Mutating a minibinder against the hopanoid biosynthesis protein HpnM

How does a small protein cover a surface where greasy side chains lie among charged ones? Burying hydrocarbon is generally favorable, but taking water away from a charge is costly unless a partner replaces it. This site on HpnM, from unclassified Betaproteobacteria, poses that problem, with largely nonpolar residues on its strands and both acids and bases on its helices.

The target sequence is: MRRWALLGCAALLCAPALPARAQSEAADAAVTRIRAFYDALLSVMKQGDKLGIRGRYDKLAPTVRSTFDLAAMTRIAVGPEWNSIPPEQQAALIENFSQMTIATYANRFDSYSGERFEVDATAEPRNNGRIVHTKLFPSTGEPVTLNYLMRSSGDAWNVVDVYLTGTISELATRRSEFAAILKSGGPNALIESLRQQTEKSMRSSAAGPQRGTR

The starting design, a minibinder of 91 residues, is: DDDDKKIIVYTLDMDDDDNPFDPLNFKLLDFLASVIRKLEDIDDDDDDDNIVYVVVNGYRDDDDDGKTYYRIYRLEKENGEIKSDVGYYIQ

Computed backbone of the complex, before any changes:
Amino acid sequence: MRRWALLGCAALLCAPALPARAQSEAADAAVTRIRAFYDALLSVMKQGDKLGIRGRYDKLAPTVRSTFDLAAMTRIAVGPEWNSIPPEQQAALIENFSQMTIATYANRFDSYSGERFEVDATAEPRNNGRIVHTKLFPSTGEPVTLNYLMRSSGDAWNVVDVYLTGTISELATRRSEFAAILKSGGPNALIESLRQQTEKSMRSSAAGPQRGTR
Amino acid sequence: DDDDKKIIVYTLDMDDDDNPFDPLNFKLLDFLASVIRKLEDIDDDDDDDNIVYVVVNGYRDDDDDGKTYYRIYRLEKENGEIKSDVGYYIQ
């Protein structure tokens, strides 16, 4: 099977009867998606001061929206109450979660001081997808393990969870936060909380540029 | 062994500017990673089950009459694997 792929790779690479190639291409595709995401982060970091927070946001937005299944992540983080939330509020939750996610990355990855990422070449299979194992090496401090739970939708692999420190589910963390907010103030309170988190992330850079422009 | 598990509590105080609920807060991630490494080292005996709590302080919603929001991570080593759970609490 692998030898005929060398002889007619374009057609044979797309053939559904290649289980070994299909598994290898799936692992490569999920890993490739995370490497591309990290390349975009590094690019933004290296231009961080020139871009400013708004410029970093705008540069990252397409990549974050294409790499992360933000609609699924929002629904999972909201949990069982999702089905009782009207469609307009569901759409607002997805959009505000998306903006908050982009702003978080734009705020955290704001400059370059030698940070690097390592991405394992082989994704780990799971019942519900694949896990891409990575490490972030910050400029100071210990490496941080960030593992991405990837799921296929059609022909694309997307992030549906991040295991912080290799163990702690980001969605489970968000689920506990969202449950508390939903209980205290319903979907509108959650939409407003996400909007405020976005504003906080975007505002951390505005104090400097406001002084510089005036 | 069948009695009470040993409970260890760590508290991480975060400034308002640090946003402890940001998934990429490096101060939080570095602290959690250090606790996990300690749990891997400490919990090496059959008869010493440990439950570790990390209480993250530092989120306060000023619009909510001075209530403080906490995130509590619960970490436990089970069958050589670290299991985690997380809660969000209002005081």

Every structure here is predicted, and each outcome comes from scoring a modelled interface, not from measurement. Each step mutates the parent, meaning the best design so far, and is compared with it. All mutations are in the binder, and every residue numbered above 100 belongs to the target.

1. What does N25G do in the loop leading into the binder's first helix? The variant scores about level with the parent, which stays in place. Asn25 rests against the target's Arg108, whereas glycine, lacking a side chain, only grazes it. The asparagine's packing therefore seems to contribute little.

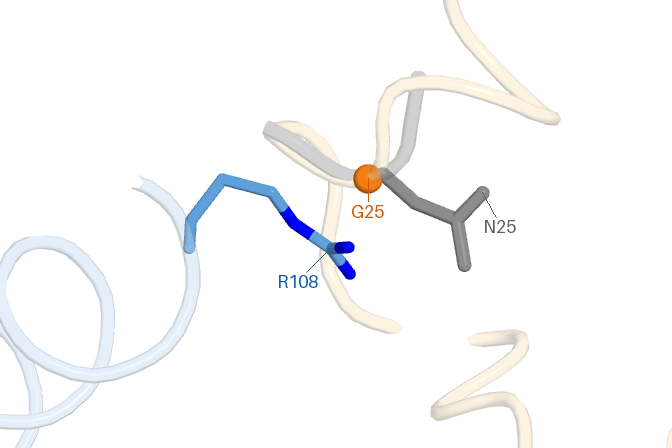
N25G beside the target's Arg108, with the old side chain in gray, the new in orange and the target's residues in blue. Dashes in these pictures mark polar contacts in a single prediction; the text goes by what most predictions agree on, which may be fewer bonds.

2. How does the design fare with two new tyrosines, D18Y in a loop and I82Y in strand 4? It scores much the same as the parent, and neither is kept. Position 18 trades a glancing contact with Arg108 for one with Lys200, and position 82 only brushes Thr167 before and after. An aromatic ring needs a surface to lie on, and neither appears to find one.

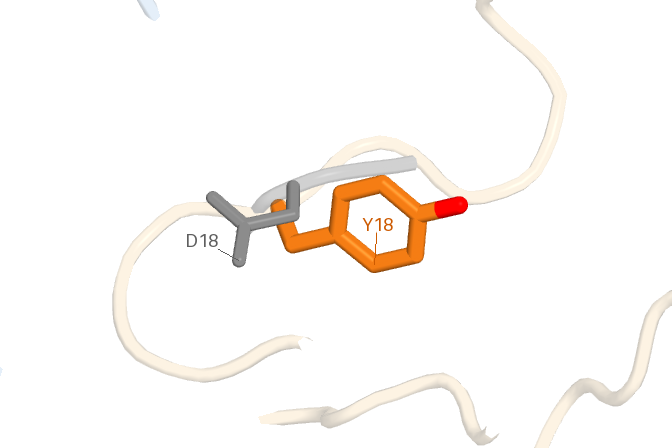
D18Y, with no target residue near enough to be drawn.

3. What follows from pairing D62K in a loop with Y88F in strand 4? The pair scores above the parent, and both mutations are carried forward. Position 62 has no stable contact with the target as either residue. Phe88 lies against Ser176, Glu177 and Ala180 on a target helix, just as tyrosine does. Dropping the hydroxyl may make the ring easier to bury, or the charge reversal may act at a distance, but the contacts do not explain the gain or assign it to either mutation.

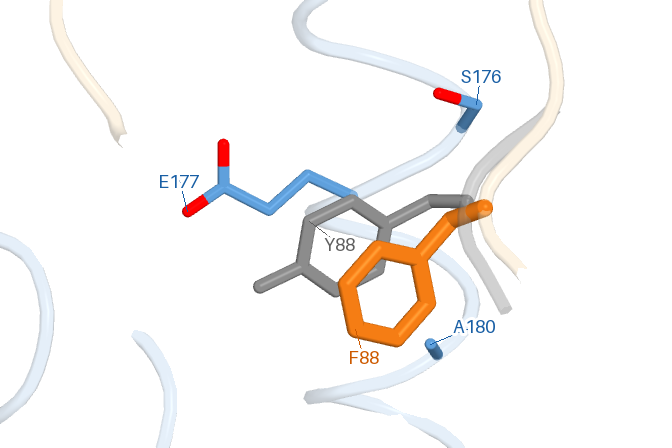
Y88F with the target's Ser176, Glu177 and Ala180.

4. What happens when D30R reverses a charge on helix 1? The result scores above the parent and replaces it. Asp30 sits at the edge of contact with the target's Glu142, another acid. The longer arginine reaches Gly212, packing against it and donating a hydrogen bond to its backbone, while the binder's Asp61 gains a salt bridge to Lys200. The added reach, perhaps with relief of charge repulsion, is a likely reason for the gain.

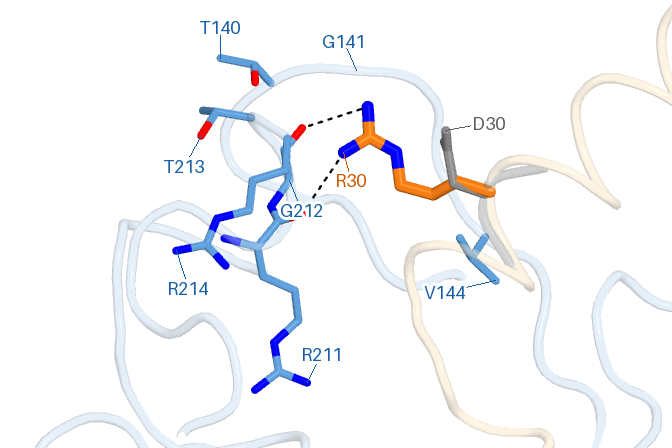
D30R among target residues including Thr140, Val144, Gly212 and Thr213.

5. Further along helix 1, what is the effect of R37P? It scores below the parent, so Arg37 stays. The arginine makes only light contact with Glu142 in this parent, and proline has no lasting target partner. Val86 also loses its packing against Ala172. Since proline lacks the amide hydrogen used in helical hydrogen bonding, a disturbed helix may matter more than the lost touch.

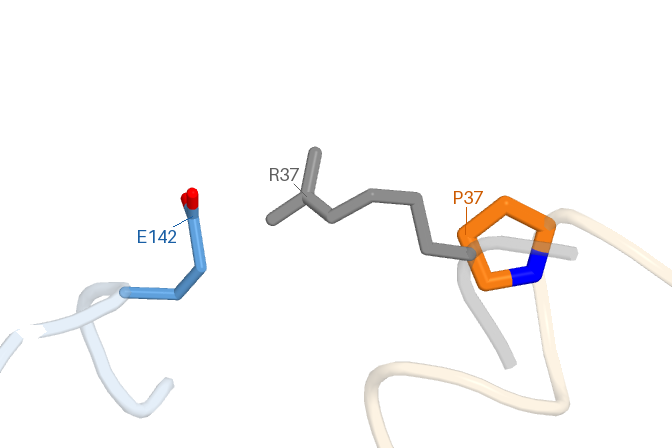
R37P near the target's Glu142.

6. Where does the design stand after D18N in the loop and L29F in helix 1? It scores below the parent, and both are dropped. Asn18 gives up a faint contact with Lys200. Leu29 fits against Val144, Leu164 and Thr165, while phenylalanine keeps the first two and exchanges Thr165 for Leu146. The rigid ring may suit this nonpolar patch less well, though the loss of charge at position 18 could also be responsible.

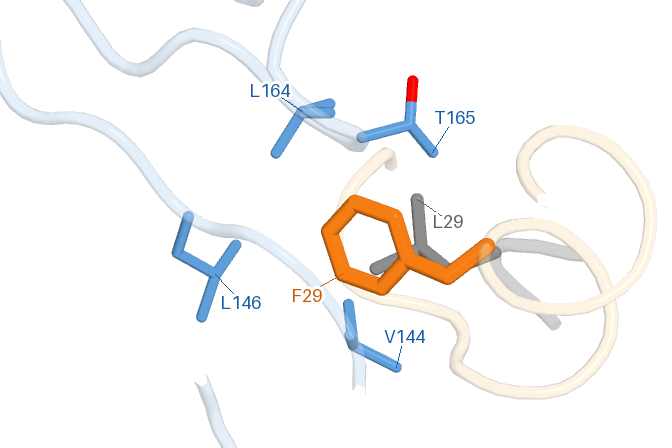
L29F with the target's Val144, Leu146, Leu164 and Thr165.

7. What comes of placing two tryptophans, P23W and N25W, in the loop before helix 1? This variant scores below the parent and is set aside. Pro23 nestles against Glu170 and Arg174, but Trp23 finds no steady partner. Trp25 keeps the contact with Arg108 and adds Phe109. The binder shifts on the target, Leu24 leaves Thr104 and Tyr105, and the bridge from Asp61 to Lys200 breaks. The loop probably cannot take this much bulk, or misses the stiffness of proline; the two mutations cannot be judged separately.

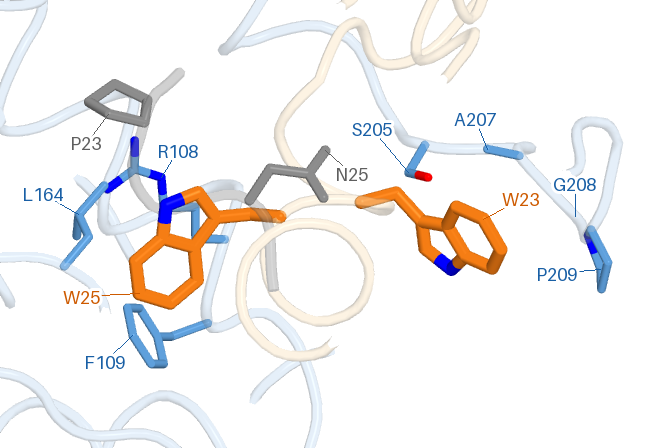
P23W and N25W, with the old binder laid onto the new pose, near target residues including Arg108, Phe109 and Leu164.

8. Does the loop mutation D16S change the outcome? It scores on a par with the parent and is not adopted. Neither aspartate nor serine holds a contact with the target. Elsewhere, Asn19 gains a backbone hydrogen bond to Arg108, while Asp61 loses its salt bridge and strand 4 loses some packing. These changes may offset one another or simply matter little.

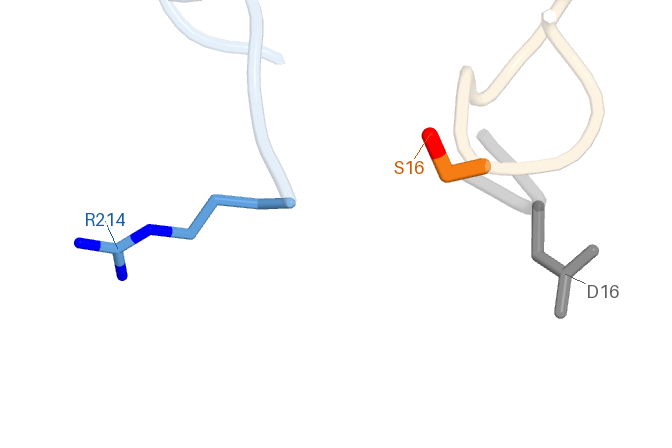
D16S and the target's Arg214, with the old binder superimposed on the new pose.

9. What about D64T in a loop together with I90Y in strand 4? The design scores roughly even with the parent, which is retained. Position 64 has no consistent target contact in either design. Ile90 packs against Ala180 and Ile181, whereas tyrosine merely skims Ile181, and Phe88 also loses Ala180. Close packing at this edge of the interface appears dispensable.

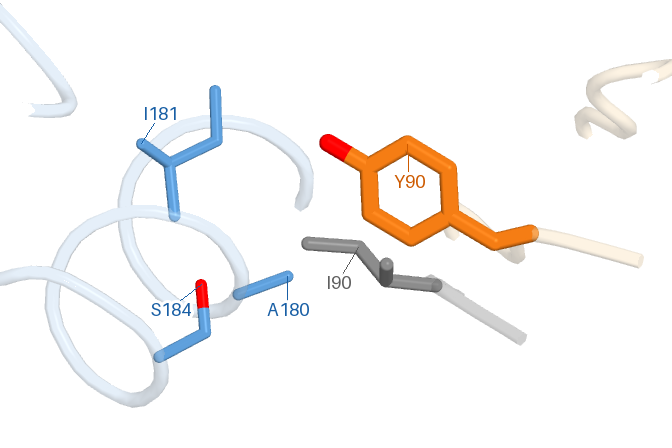
I90Y with the target's Ala180, Ile181 and Ser184.

10. How does G58R, in strand 2, compare? It scores above the parent and is carried forward. Neither glycine nor arginine steadily touches the target, so direct contact does not explain the result. The gains lie in a binder loop, where Asp18 hydrogen-bonds to Asn107, Asn19 hydrogen-bonds to Ser201 and Asp22 settles against Thr104. Replacing a flexible glycine may alter how the fold presents that loop, but this is only an inference.

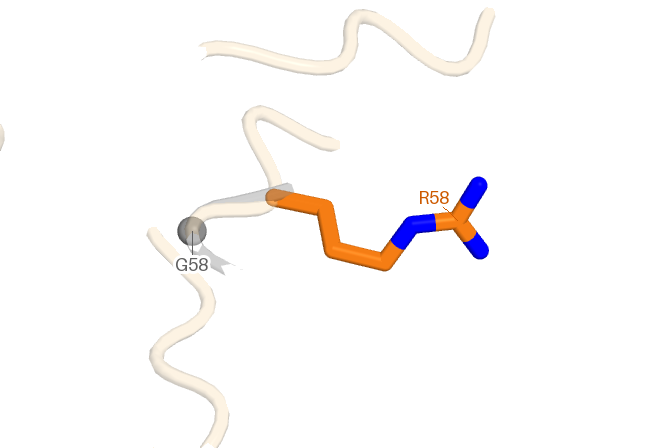
G58R, with the old binder laid onto the new pose and no target residue close enough to show.

11. What does L32E do on helix 1? It scores far below the parent and is discarded. Leu32 lies against the target's Ile168, which the binder's Tyr73 and Leu75 also meet in the starting design. With glutamate, the binder cannot be placed reliably on the target, so there are no new contacts to interpret. The likely cause is the cost of forcing a carboxylate into a hydrophobic cluster.

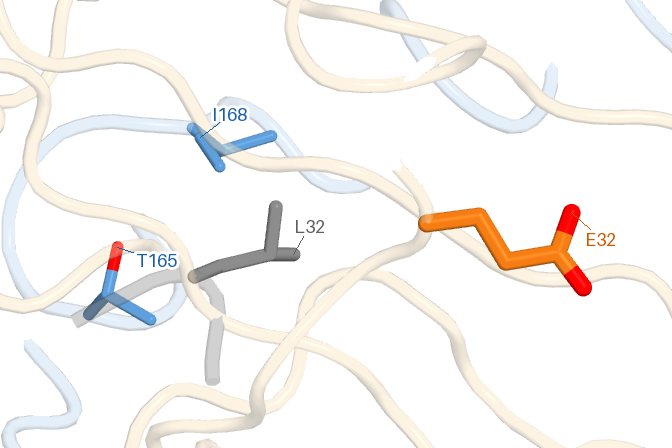
L32E by the target's Thr165 and Ile168, with the variant laid onto the earlier design's pose.

12. What results when R58G restores the glycine in strand 2 and R71Q removes a charge from strand 3? The combination scores about the same as the parent, so both arginines remain. Position 58 still has no stable target contact. Arg71 packs against Thr173 and forms a salt bridge with Glu177, but also sits near the like-charged Arg174; glutamine only brushes Thr173. Losing attraction and repulsion together may cost little. Given step 10, either R71Q offsets the reversion or the benefit of Arg58 depends on its context.

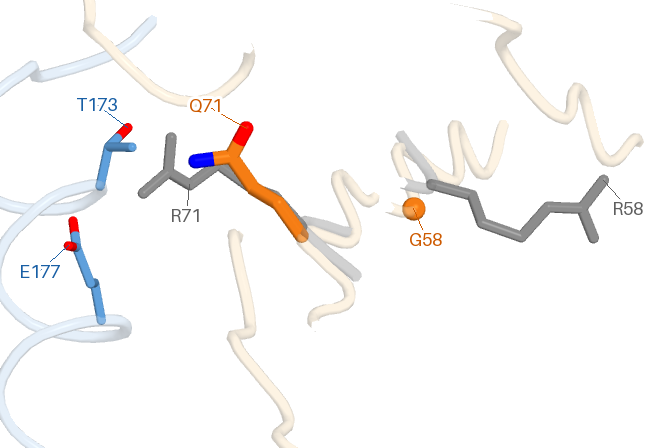
R71Q and R58G, with the target's Thr173 and Glu177.

13. How do N19L in the loop and F88R in strand 4 fare together? They score below the parent, and neither is kept. Asn19 hydrogen-bonds to Ser201 and the backbone of Gln197. Leucine's side chain can do neither, and the residue instead leans on Lys200 and makes a backbone hydrogen bond to Arg108. Arg88 gains a salt bridge to Glu177 but lacks the ring's packing against Ser176 and Ala180. Either loss could account for the drop, and the new ion pair does not prevent it.

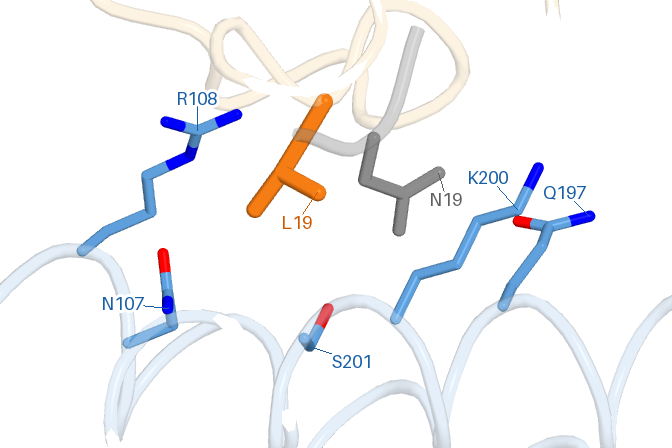
N19L with the target's Asn107, Arg108, Gln197, Lys200 and Ser201.

14. What is the effect of two valines, I36V in helix 1 and D63V in a loop? The variant scores above the parent and takes its place. Ile36 lightly touches Thr165, Thr167 and Ile168, and the shorter valine grazes just the threonines. Val63 gives up the aspartate's salt bridges to Lys200 and Arg203, but neighboring Asp64 now pairs with Lys200. Arg30 gains packing against Pro138, as does Arg37 against Glu142, while Leu24 loses a backbone hydrogen bond to Arg108 and Leu29 leaves Thr165. Helix 1 may settle more comfortably while Asp64 covers for the missing acid, though neither mutation can be credited alone.

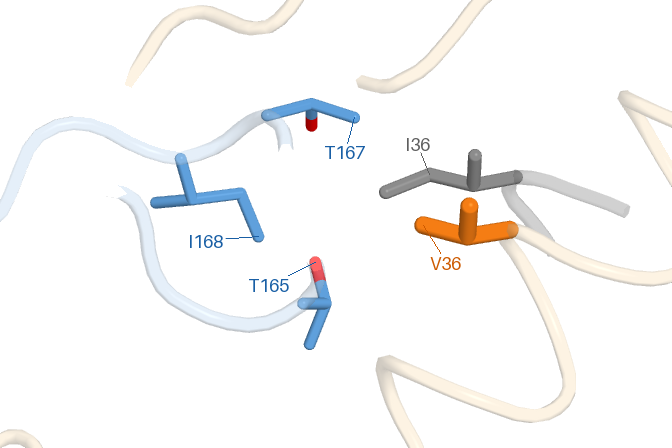
I36V with the target's Thr165, Thr167 and Ile168.

15. What happens with Y69S in strand 3? The design scores far below the parent, so Tyr69 stays. Neither residue has a steady contact with the target. Yet Asp64 loses its salt bridges to Lys200 and Arg203, and Asn19 loses its hydrogen bond to the Gln197 backbone, although Tyr59 gains one to Lys200. The ring at position 69 plausibly supports the binder's own fold, holding these loops where they can meet the target.

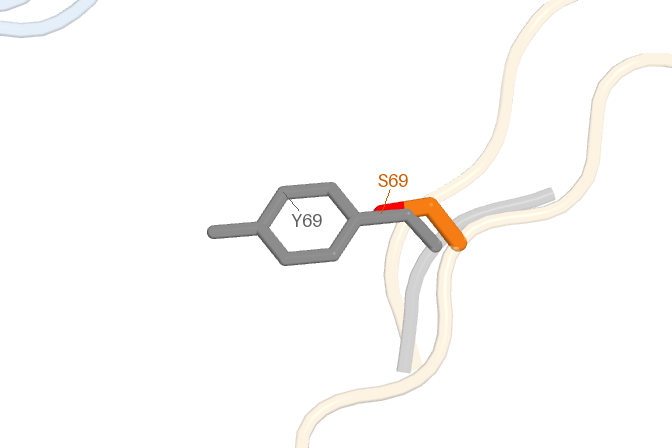
Y69S, with no target residue near enough to appear.

The best design overall comes from step 14 and carries D30R, I36V, G58R, D62K, D63V and Y88F. It scores far above the starting design, and its interface is predicted with confidence.

Its sequence is: DDDDKKIIVYTLDMDDDDNPFDPLNFKLLRFLASVVRKLEDIDDDDDDDNIVYVVVNRYRDKVDDGKTYYRIYRLEKENGEIKSDVGFYIQ

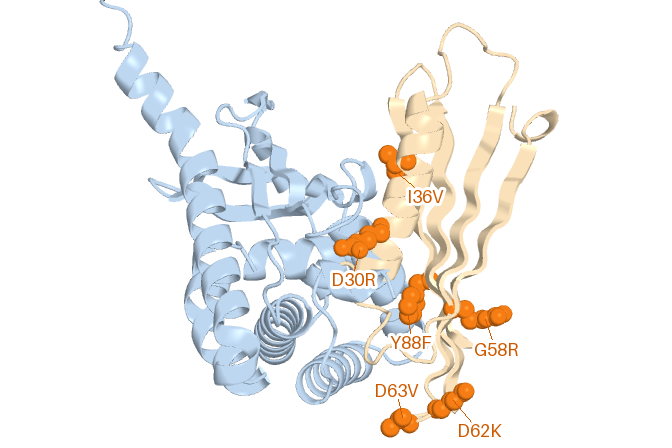
The whole final complex, with the target in pale blue, the binder in pale orange and the side chains that differ from the start as orange spheres.

What, then, does HpnM want from a binder? The predictions favor a nonpolar center, with Leu32, Tyr73 and Leu75 around the target's Ile168, Leu29 on Leu164, and Phe26 against Phe109 and Leu136. Beside it, they favor a compact loop containing Pro23 and Leu24, and an aromatic ring at position 88 lying along Ser176 and Glu177. Of these positions, only 32 is tested alone; the case for the others rests on modelled contacts or paired mutations.

Around that center, the models favor matched polar groups. Asp17 and Asp22 face Arg108, Asp61 and Asp64 face the basic patch of Lys200 and Arg203, and Asn19 hydrogen-bonds to Gln197 and Ser201. A long arginine at position 30 reaches the backbone of the target's C-terminal stretch. Away from direct contact, tyrosine is strongly preferred to serine at position 69, and arginine is preferred to glycine at 58, with less certainty.

The predictions argue most strongly against putting an acid at position 32 or trimming Tyr69 to serine. They also disfavor proline at position 37 and, on the evidence of paired mutations, extra bulk at 23, 25 and 29, or giving up the hydrogen bonds of Asn19 together with the ring of Phe88.